# Reading the interface between a minibinder and PssE

The starting design is a 63-residue, three-helix minibinder that lies against a mostly helical surface of its target, PssE from Altererythrobacter.

Target sequence: MILVTVGTQLPFDRLVQAMDAIQPGLGIEVIAQNWTGSYQPQNIAVQERFGPAEFEQLARHAALIVAHAGIGSVLTARRLGKPIVLMPRTAGFGEHRSDHQLATARKLVGKPGVFIAMDEAELPGAIAKGLAAGDISTAENRGARQLVDAVAEFIHEGGTR

Starting binder sequence: DKDELFDLGIELAEYTVQNYPGLFEEAKAMIESLLELEDRGAPESSFEKIIRKFARIVKKAEQ

Here is the predicted structure of the unmutated complex.
Amino acid sequence: MILVTVGTQLPFDRLVQAMDAIQPGLGIEVIAQNWTGSYQPQNIAVQERFGPAEFEQLARHAALIVAHAGIGSVLTARRLGKPIVLMPRTAGFGEHRSDHQLATARKLVGKPGVFIAMDEAELPGAIAKGLAAGDISTAENRGARQLVDAVAEFIHEGGTR
Amino acid sequence: DKDELFDLGIELAEYTVQNYPGLFEEAKAMIESLLELEDRGAPESSFEKIIRKFARIVKKAEQ
Repeated sequence: MILVTVGTQLPFDRLVQAMDAIQPGLGIEVIAQNWTGSYQPQNIAVQERFGPAEFEQLARHAALIVAHAGIGSVLTARRLGKPIVLMPRTAGFGEHRSDHQLATARKLVGKPGVFIAMDEAELPGAIAKGLAAGDISTAENRGARQLVDAVAEFIHEGGTR
Repeated sequence: DKDELFDLGIELAEYTVQNYPGLFEEAKAMIESLLELEDRGAPESSFEKIIRKFARIVKKAEQ
């Protein structure tokens, strides 16, 4: 299944509507958390929000997460080792006061398992890449040791740096 | 450089949310602060301060 989330601050009907249109060609169950969005989908399931435990279970079972370009959604996917497709909100569509999500998306380009669709036309291609990538290998033993060493070095270098 | 510090911040945030779920909001806030610093063209030392502050929080949680 594919889990879609728009976060809990603003609706994102453009994303939900696009996923509804795409779903028949995918043949994969799509469940969307749409917050206060008003779009009524024909092909996908929607719910305003999920409780924390239910969201966790949906995300763990997802083959792919598709989300607004919010840091919380990225961190959730990275924590669970899931591929994620980000579609940023834009000020040009009145979806945000500024293009902050666009800046977030640009910073995350190139991270393993993070794919960007700049608009709904790019979603099918980004979804195909995300599904093909599968769950992200974390290289947890090597990566965890490197991170612990970097944190230890950073803490011990002192406050003037 | 600033890009390396941003990458370190991301890696630290990912480590934290995987190992200390109760610090999820702190990890998120740290990354949002780094993005704001980048938008302002803040000096490298400002990035270091934000990451160091967060690293101390994580270190306490490991104890």

Residues below belong to the binder unless marked as the target's. Helix 1 forms salt bridges with target Lys107 and Arg78 and rests against target Leu75, Leu147 and Val148. Helix 2 covers target Ile71, Gly72 and Leu75, while helix 3 reaches target Ile155 and Gly158.

All structures here are predicted, and every effect on binding is computed from them rather than measured. Each mutant is compared with the parent sequence, the best design so far.

## 1. Positions 12, 13 and 52

What happens if we change leucine 12 to valine, alanine 13 to glycine and arginine 52 to alanine?

Result: Predicted binding is reduced, and the parent sequence stays. Val12 gains contact with target Val148, and Ala52 trades target Gly158 for Ile155, so the contacts do not explain the loss. Flexible Gly13 may destabilize helix 1, though its effect is not isolated.

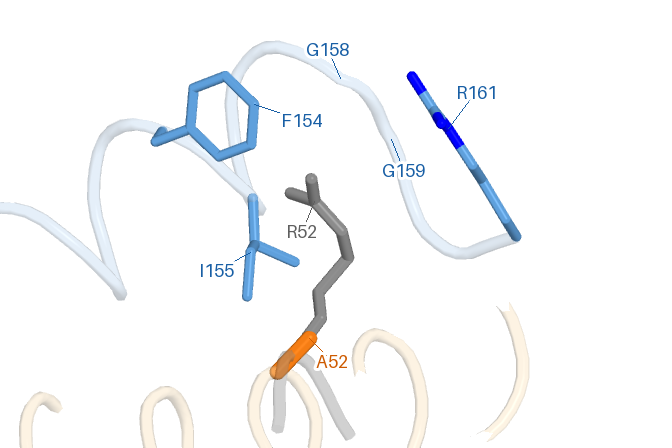
Arginine 52 to alanine near target Ile155 and Gly158, with the old side chain gray, the new one orange and target residues blue. These views use one predicted model apiece and draw its polar contacts as dashes; only those that persist from model to model count as bonds in the text.

## 2. Positions 7, 13 and 52

What about aspartate 7 to glutamate, alanine 13 to arginine and arginine 52 to asparagine?

Result: Predicted binding is greatly reduced, and the mutant is dropped. It cannot be placed reliably on the target. Ala13 only grazes target Leu75, and a long, charged arginine may fit poorly there, but any of the substitutions could contribute.

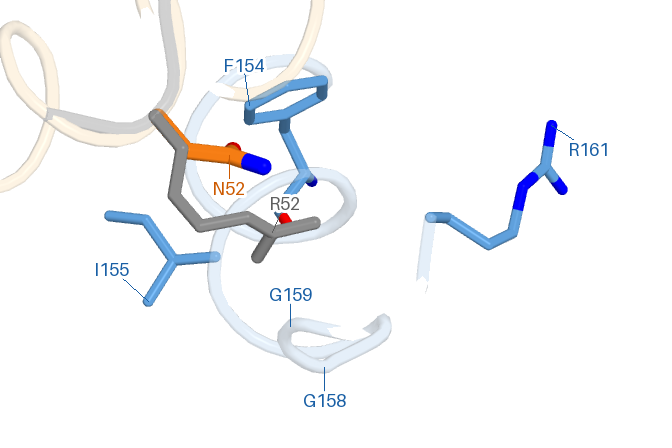
Arginine 52 to asparagine, overlaid on the parent's pose near target Ile155 and Gly158.

## 3. Position 8

Does changing leucine 8 to serine, in helix 1, matter?

Result: Predicted binding is essentially unchanged, so Leu8 stays. The small, polar serine gives up most of leucine's contact with target Leu147, suggesting that this contact contributes little.

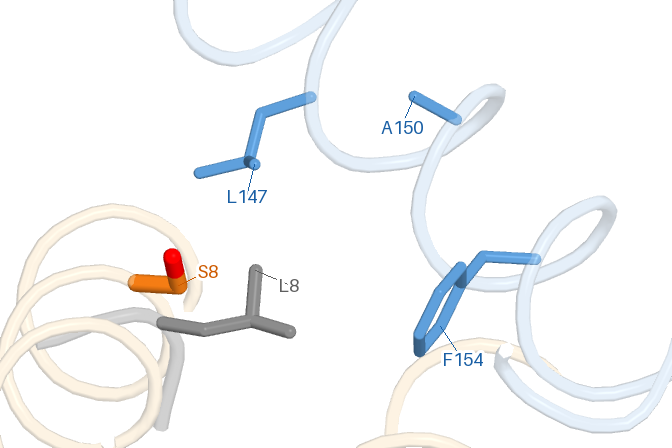
Leucine 8 to serine beside target Leu147, Ala150 and Phe154.

## 4. Positions 6, 14 and 24

How do phenylalanine 6 to tyrosine, glutamate 14 to glutamine and phenylalanine 24 to leucine fare together?

Result: They sharply reduce predicted binding and are discarded. In the parent sequence, Phe6 lies against target Lys107, Glu14 pairs with target Arg78, and Phe24 covers target Gly72 and Leu75. The mutant has no dependable pose, but losing a charge pair and shrinking a hydrophobic side chain are plausible causes.

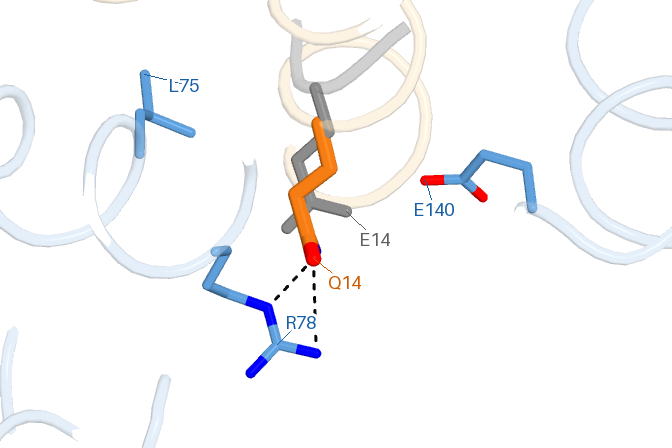
Glutamate 14 to glutamine with target Leu75, Arg78 and Glu140.

## 5. Position 52

What does arginine 52 to serine do alone?

Result: Predicted binding is about the same, and Arg52 remains. Serine touches target Ile155 instead of Gly158, so this helix 3 site appears to need neither arginine's length nor its charge.

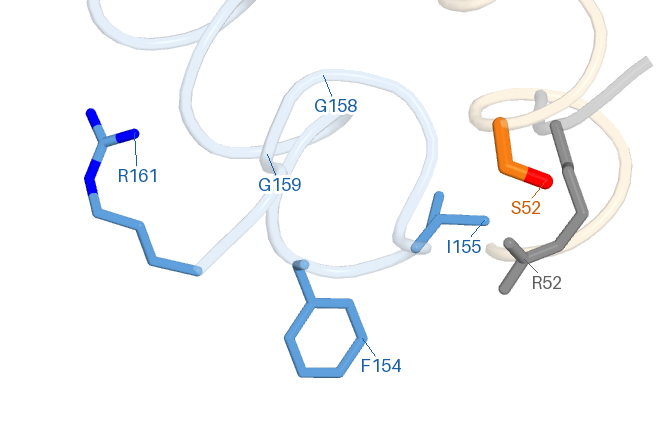
Arginine 52 to serine near target Ile155 and Gly158.

## 6. Positions 18, 28 and 38

What would you expect from glutamine 18 to valine, lysine 28 to glutamate and glutamate 38 to aspartate?

Result: Predicted binding is improved, and all three enter the parent sequence. Val18 loses glutamine's hydrogen bond to the backbone of target Arg78 but still touches target Arg79. In helix 2, Glu28 adds contact with target Ile71 and a hydrogen bond to the backbone of target Gly72. Asp38 keeps the salt bridge to target Lys107 and now also rests against it.

Elsewhere, Glu32 gains a hydrogen bond to target His100. Helix 2 seems better seated, although no single substitution can take the credit.

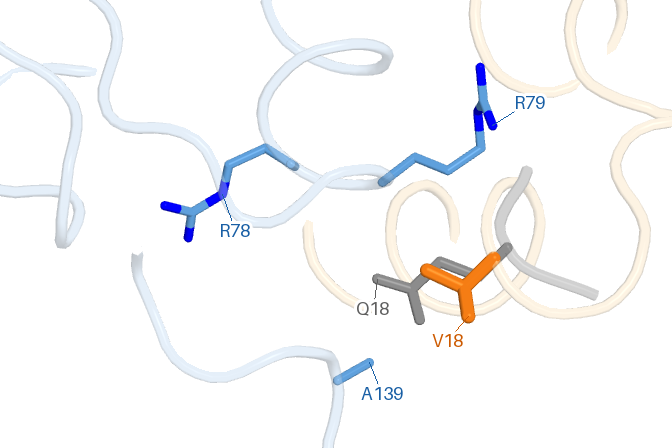
Glutamine 18 to valine beside target Arg78 and Arg79.

## 7. Position 52

Does a branched, hydrophobic side chain make a difference, as in arginine 52 to isoleucine?

Result: It leaves predicted binding essentially unchanged and is not adopted. Arg52 now touches target Phe154, Ile155 and Gly158, whereas isoleucine retains only the Ile155 contact. The others appear dispensable.

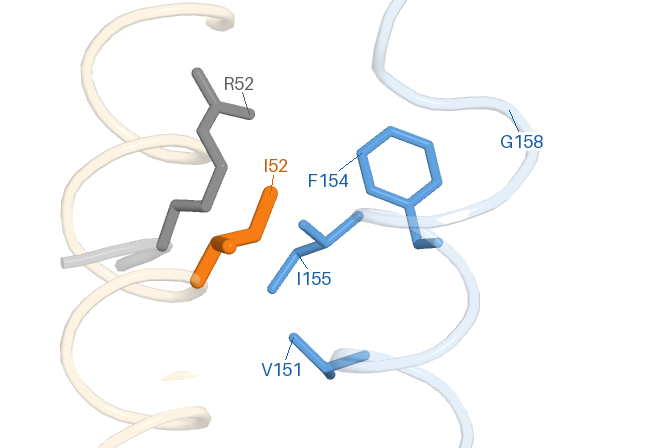
Arginine 52 to isoleucine with target Phe154, Ile155 and Gly158.

## 8. Positions 14, 38 and 52

What follows from glutamate 14 to alanine, aspartate 38 to glutamate and arginine 52 to valine?

Result: Predicted binding is reduced, so the parent sequence stands. Ala14 still touches target Arg78 but cannot form the salt bridge, while Glu38 preserves the pairing with target Lys107. Val52 contacts only target Ile155, and the binder shifts. The missing salt bridge is a likely, but unisolated, cause.

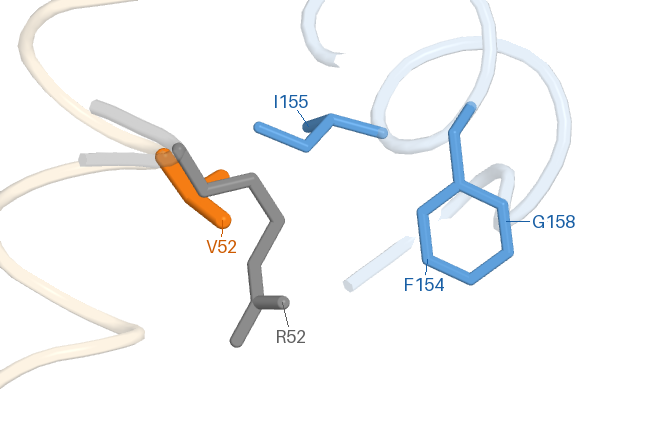
Arginine 52 to valine near target Phe154, Ile155 and Gly158.

## 9. Position 39

How much does one extra methylene group matter in aspartate 39 to glutamate?

Result: Predicted binding improves, and Glu39 is carried forward. Aspartate makes no lasting contact from this helix 2 position. Glutamate hydrogen-bonds to target His100 and lies against both it and target Ala103. Since the charge is the same, added reach probably explains the gain.

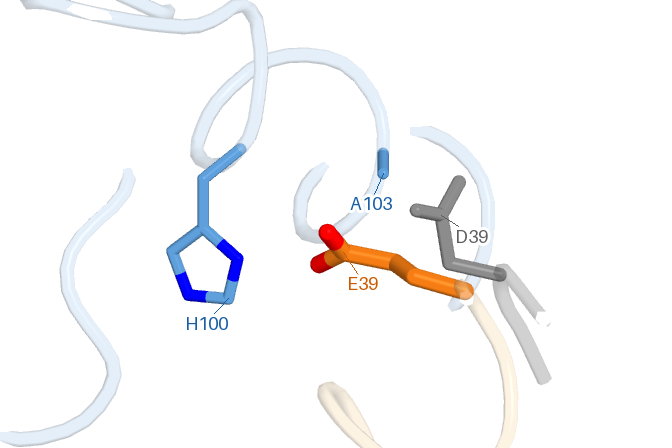
Aspartate 39 to glutamate beside target His100 and Ala103.

## 10. Positions 24, 27 and 55

What if we change phenylalanine 24 to tyrosine, alanine 27 to leucine and alanine 55 to methionine?

Result: Predicted binding is greatly reduced, and none is kept. In the parent sequence, Phe24 covers target Gly72, Leu75 and Thr76, while Ala27 and Ala55 brush target Leu75 and Val151, respectively. Added bulk may crowd these surfaces, but without a reliable pose that remains conjecture.

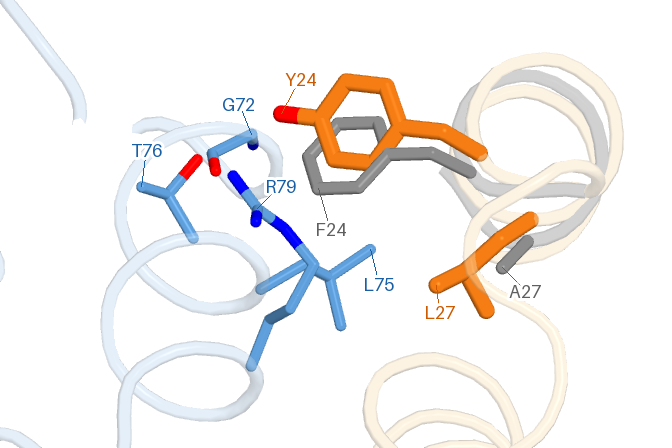
Phenylalanine 24 to tyrosine and alanine 27 to leucine, overlaid on the parent's pose near target Gly72, Leu75 and Thr76.

## 11. Positions 13, 28 and 56

Where do alanine 13 to tryptophan, glutamate 28 to alanine and arginine 56 to glutamate lead?

Result: The mutant shows much reduced predicted binding and is set aside. No trustworthy pose emerges. Ala28 cannot reproduce glutamate's hydrogen bond to target Gly72, and Trp13 may be too large beside target Leu75. Arg56 only skims target Thr160, though its charge reversal could also matter.

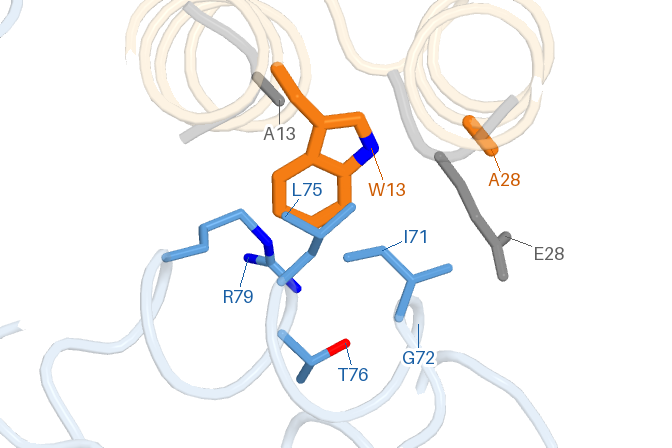
Glutamate 28 to alanine and alanine 13 to tryptophan with target Ile71, Gly72 and Leu75.

## 12. Position 52

What does arginine 52 to alanine do by itself?

Result: Predicted binding is about unchanged, and Arg52 stays. A glancing contact with target Gly158 gives way to contact with target Ile155. This points toward position 12 or 13 as the first mutant's problem, although the parent sequence has since changed.

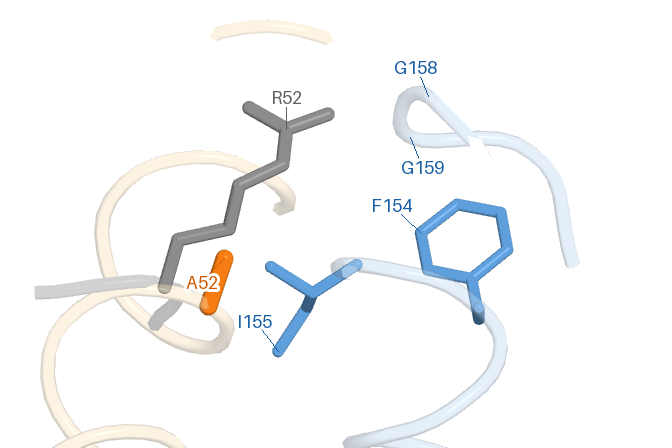
Arginine 52 to alanine near target Phe154, Ile155 and Gly158.

## 13. Positions 15, 24 and 48

How does the interface respond to tyrosine 15 to methionine, phenylalanine 24 to valine and glutamate 48 to phenylalanine?

Result: A large reduction in predicted binding leaves the parent sequence in place. Met15 keeps target Leu147 and gains Gln146, but loses target Ala144 and Val148. Val24 loses phenylalanine's steady contacts, Val17 leaves target Leu75, and Glu28 loses its hydrogen bond. Phe48 reaches target Phe154, apparently too little to compensate.

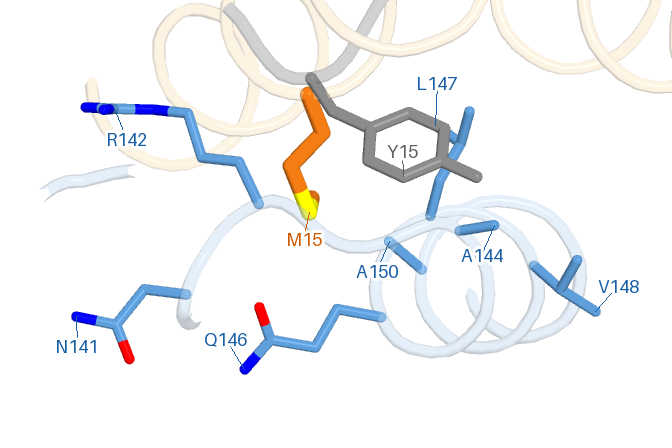
Tyrosine 15 to methionine among target Ala144, Gln146, Leu147 and Val148.

## 14. Position 10

What is the effect of isoleucine 10 to phenylalanine in helix 1?

Result: Predicted binding is improved, and Phe10 joins the parent sequence. Isoleucine scarcely reaches target Leu108 and Lys111, whereas the ring settles against both and against target Val74. Phe6 also gains contact with target Leu108. The larger side chain probably fills a hydrophobic gap, lined partly by the lysine's carbon chain.

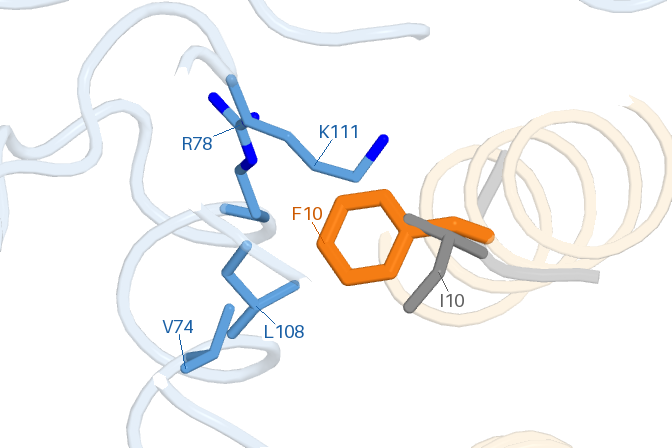
Isoleucine 10 to phenylalanine with target Val74, Leu108 and Lys111.

## 15. Positions 8, 31 and 57

What comes of leucine 8 to isoleucine, isoleucine 31 to methionine and isoleucine 57 to methionine?

Result: With predicted binding essentially unchanged, the parent sequence is retained. Ile8 keeps target Val151 but loses Phe154, Met31 preserves contact with target Ile71, and position 57 stays off the interface. Phe10 gains target Arg78, while Phe24 loses target Gly72. Glu28 loses its contact with target Ile71 and its hydrogen bond, so that bond seems nonessential here.

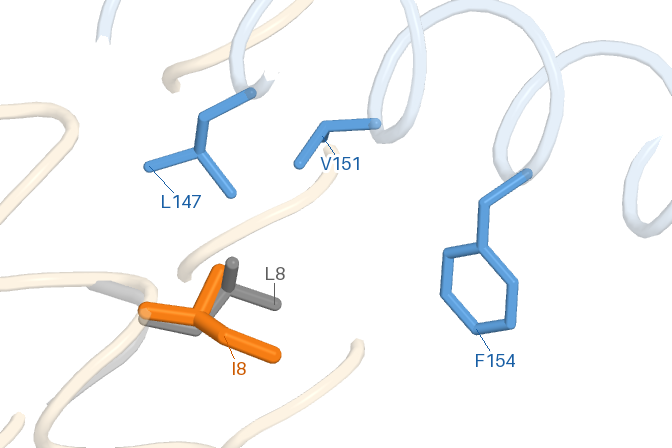
Leucine 8 to isoleucine beside target Leu147, Val151 and Phe154.

## 16. Position 20

Does the loop substitution tyrosine 20 to histidine register?

Result: Predicted binding stays about the same, and Tyr20 is kept. Neither side chain makes steady contact with the target, which probably explains the indifference.

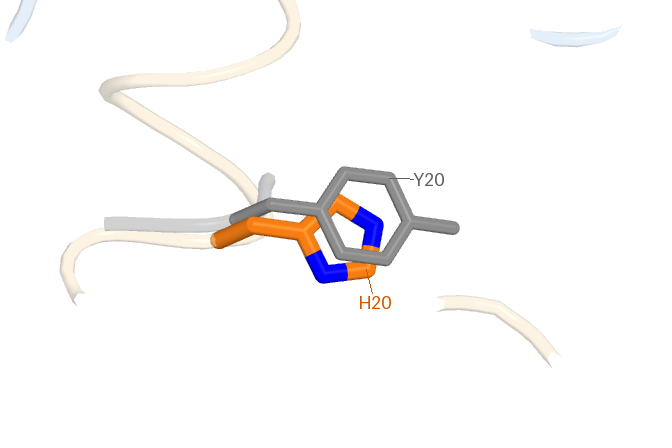
Tyrosine 20 to histidine, with no target residue close enough to draw.

## What this target wants from a binder

The best design overall is mutant 14, whose predicted binding is greatly improved over the start and whose interface is confidently modelled. It carries isoleucine 10 to phenylalanine, glutamine 18 to valine, lysine 28 to glutamate, glutamate 38 to aspartate and aspartate 39 to glutamate.

Final binder sequence: DKDELFDLGFELAEYTVVNYPGLFEEAEAMIESLLELDERGAPESSFEKIIRKFARIVKKAEQ

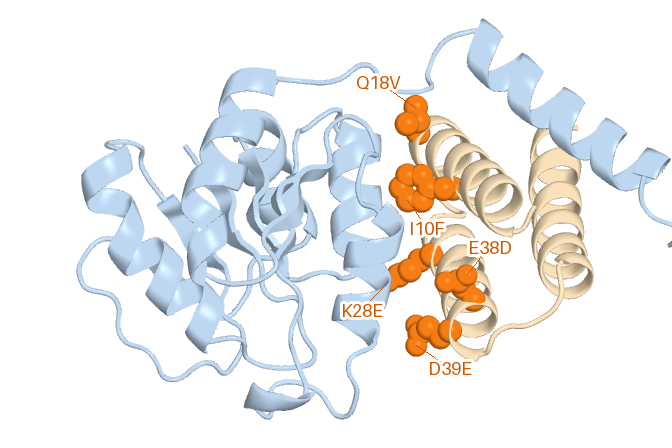
The final complex, with the target pale blue, the binder pale orange and side chains that differ from the start as orange spheres.

The predictions favor a hydrophobic center on helices 1 and 2. Phe6 and Phe10 meet target Leu108, Val17 and Phe24 cover target Leu75, and Ile31 and Leu35 cover target Ile71. Tyr15 extends the interface to target Ala144 and Val148.

Around that center, they favor acidic side chains of suitable reach: Asp3 and Asp38 for target Lys107, Asp7 for target Lys111, Glu14 for target Arg78, Glu28 for the backbone of target Gly72, and Glu32 and Glu39 for target His100. Only Phe10 and Glu39 have individually isolated gains.

The predictions disfavor replacing Ala13, Glu14 or Phe24, although that evidence comes entirely from combined substitutions. The single substitutions tried at positions 8, 20 and 52 make little difference to predicted binding.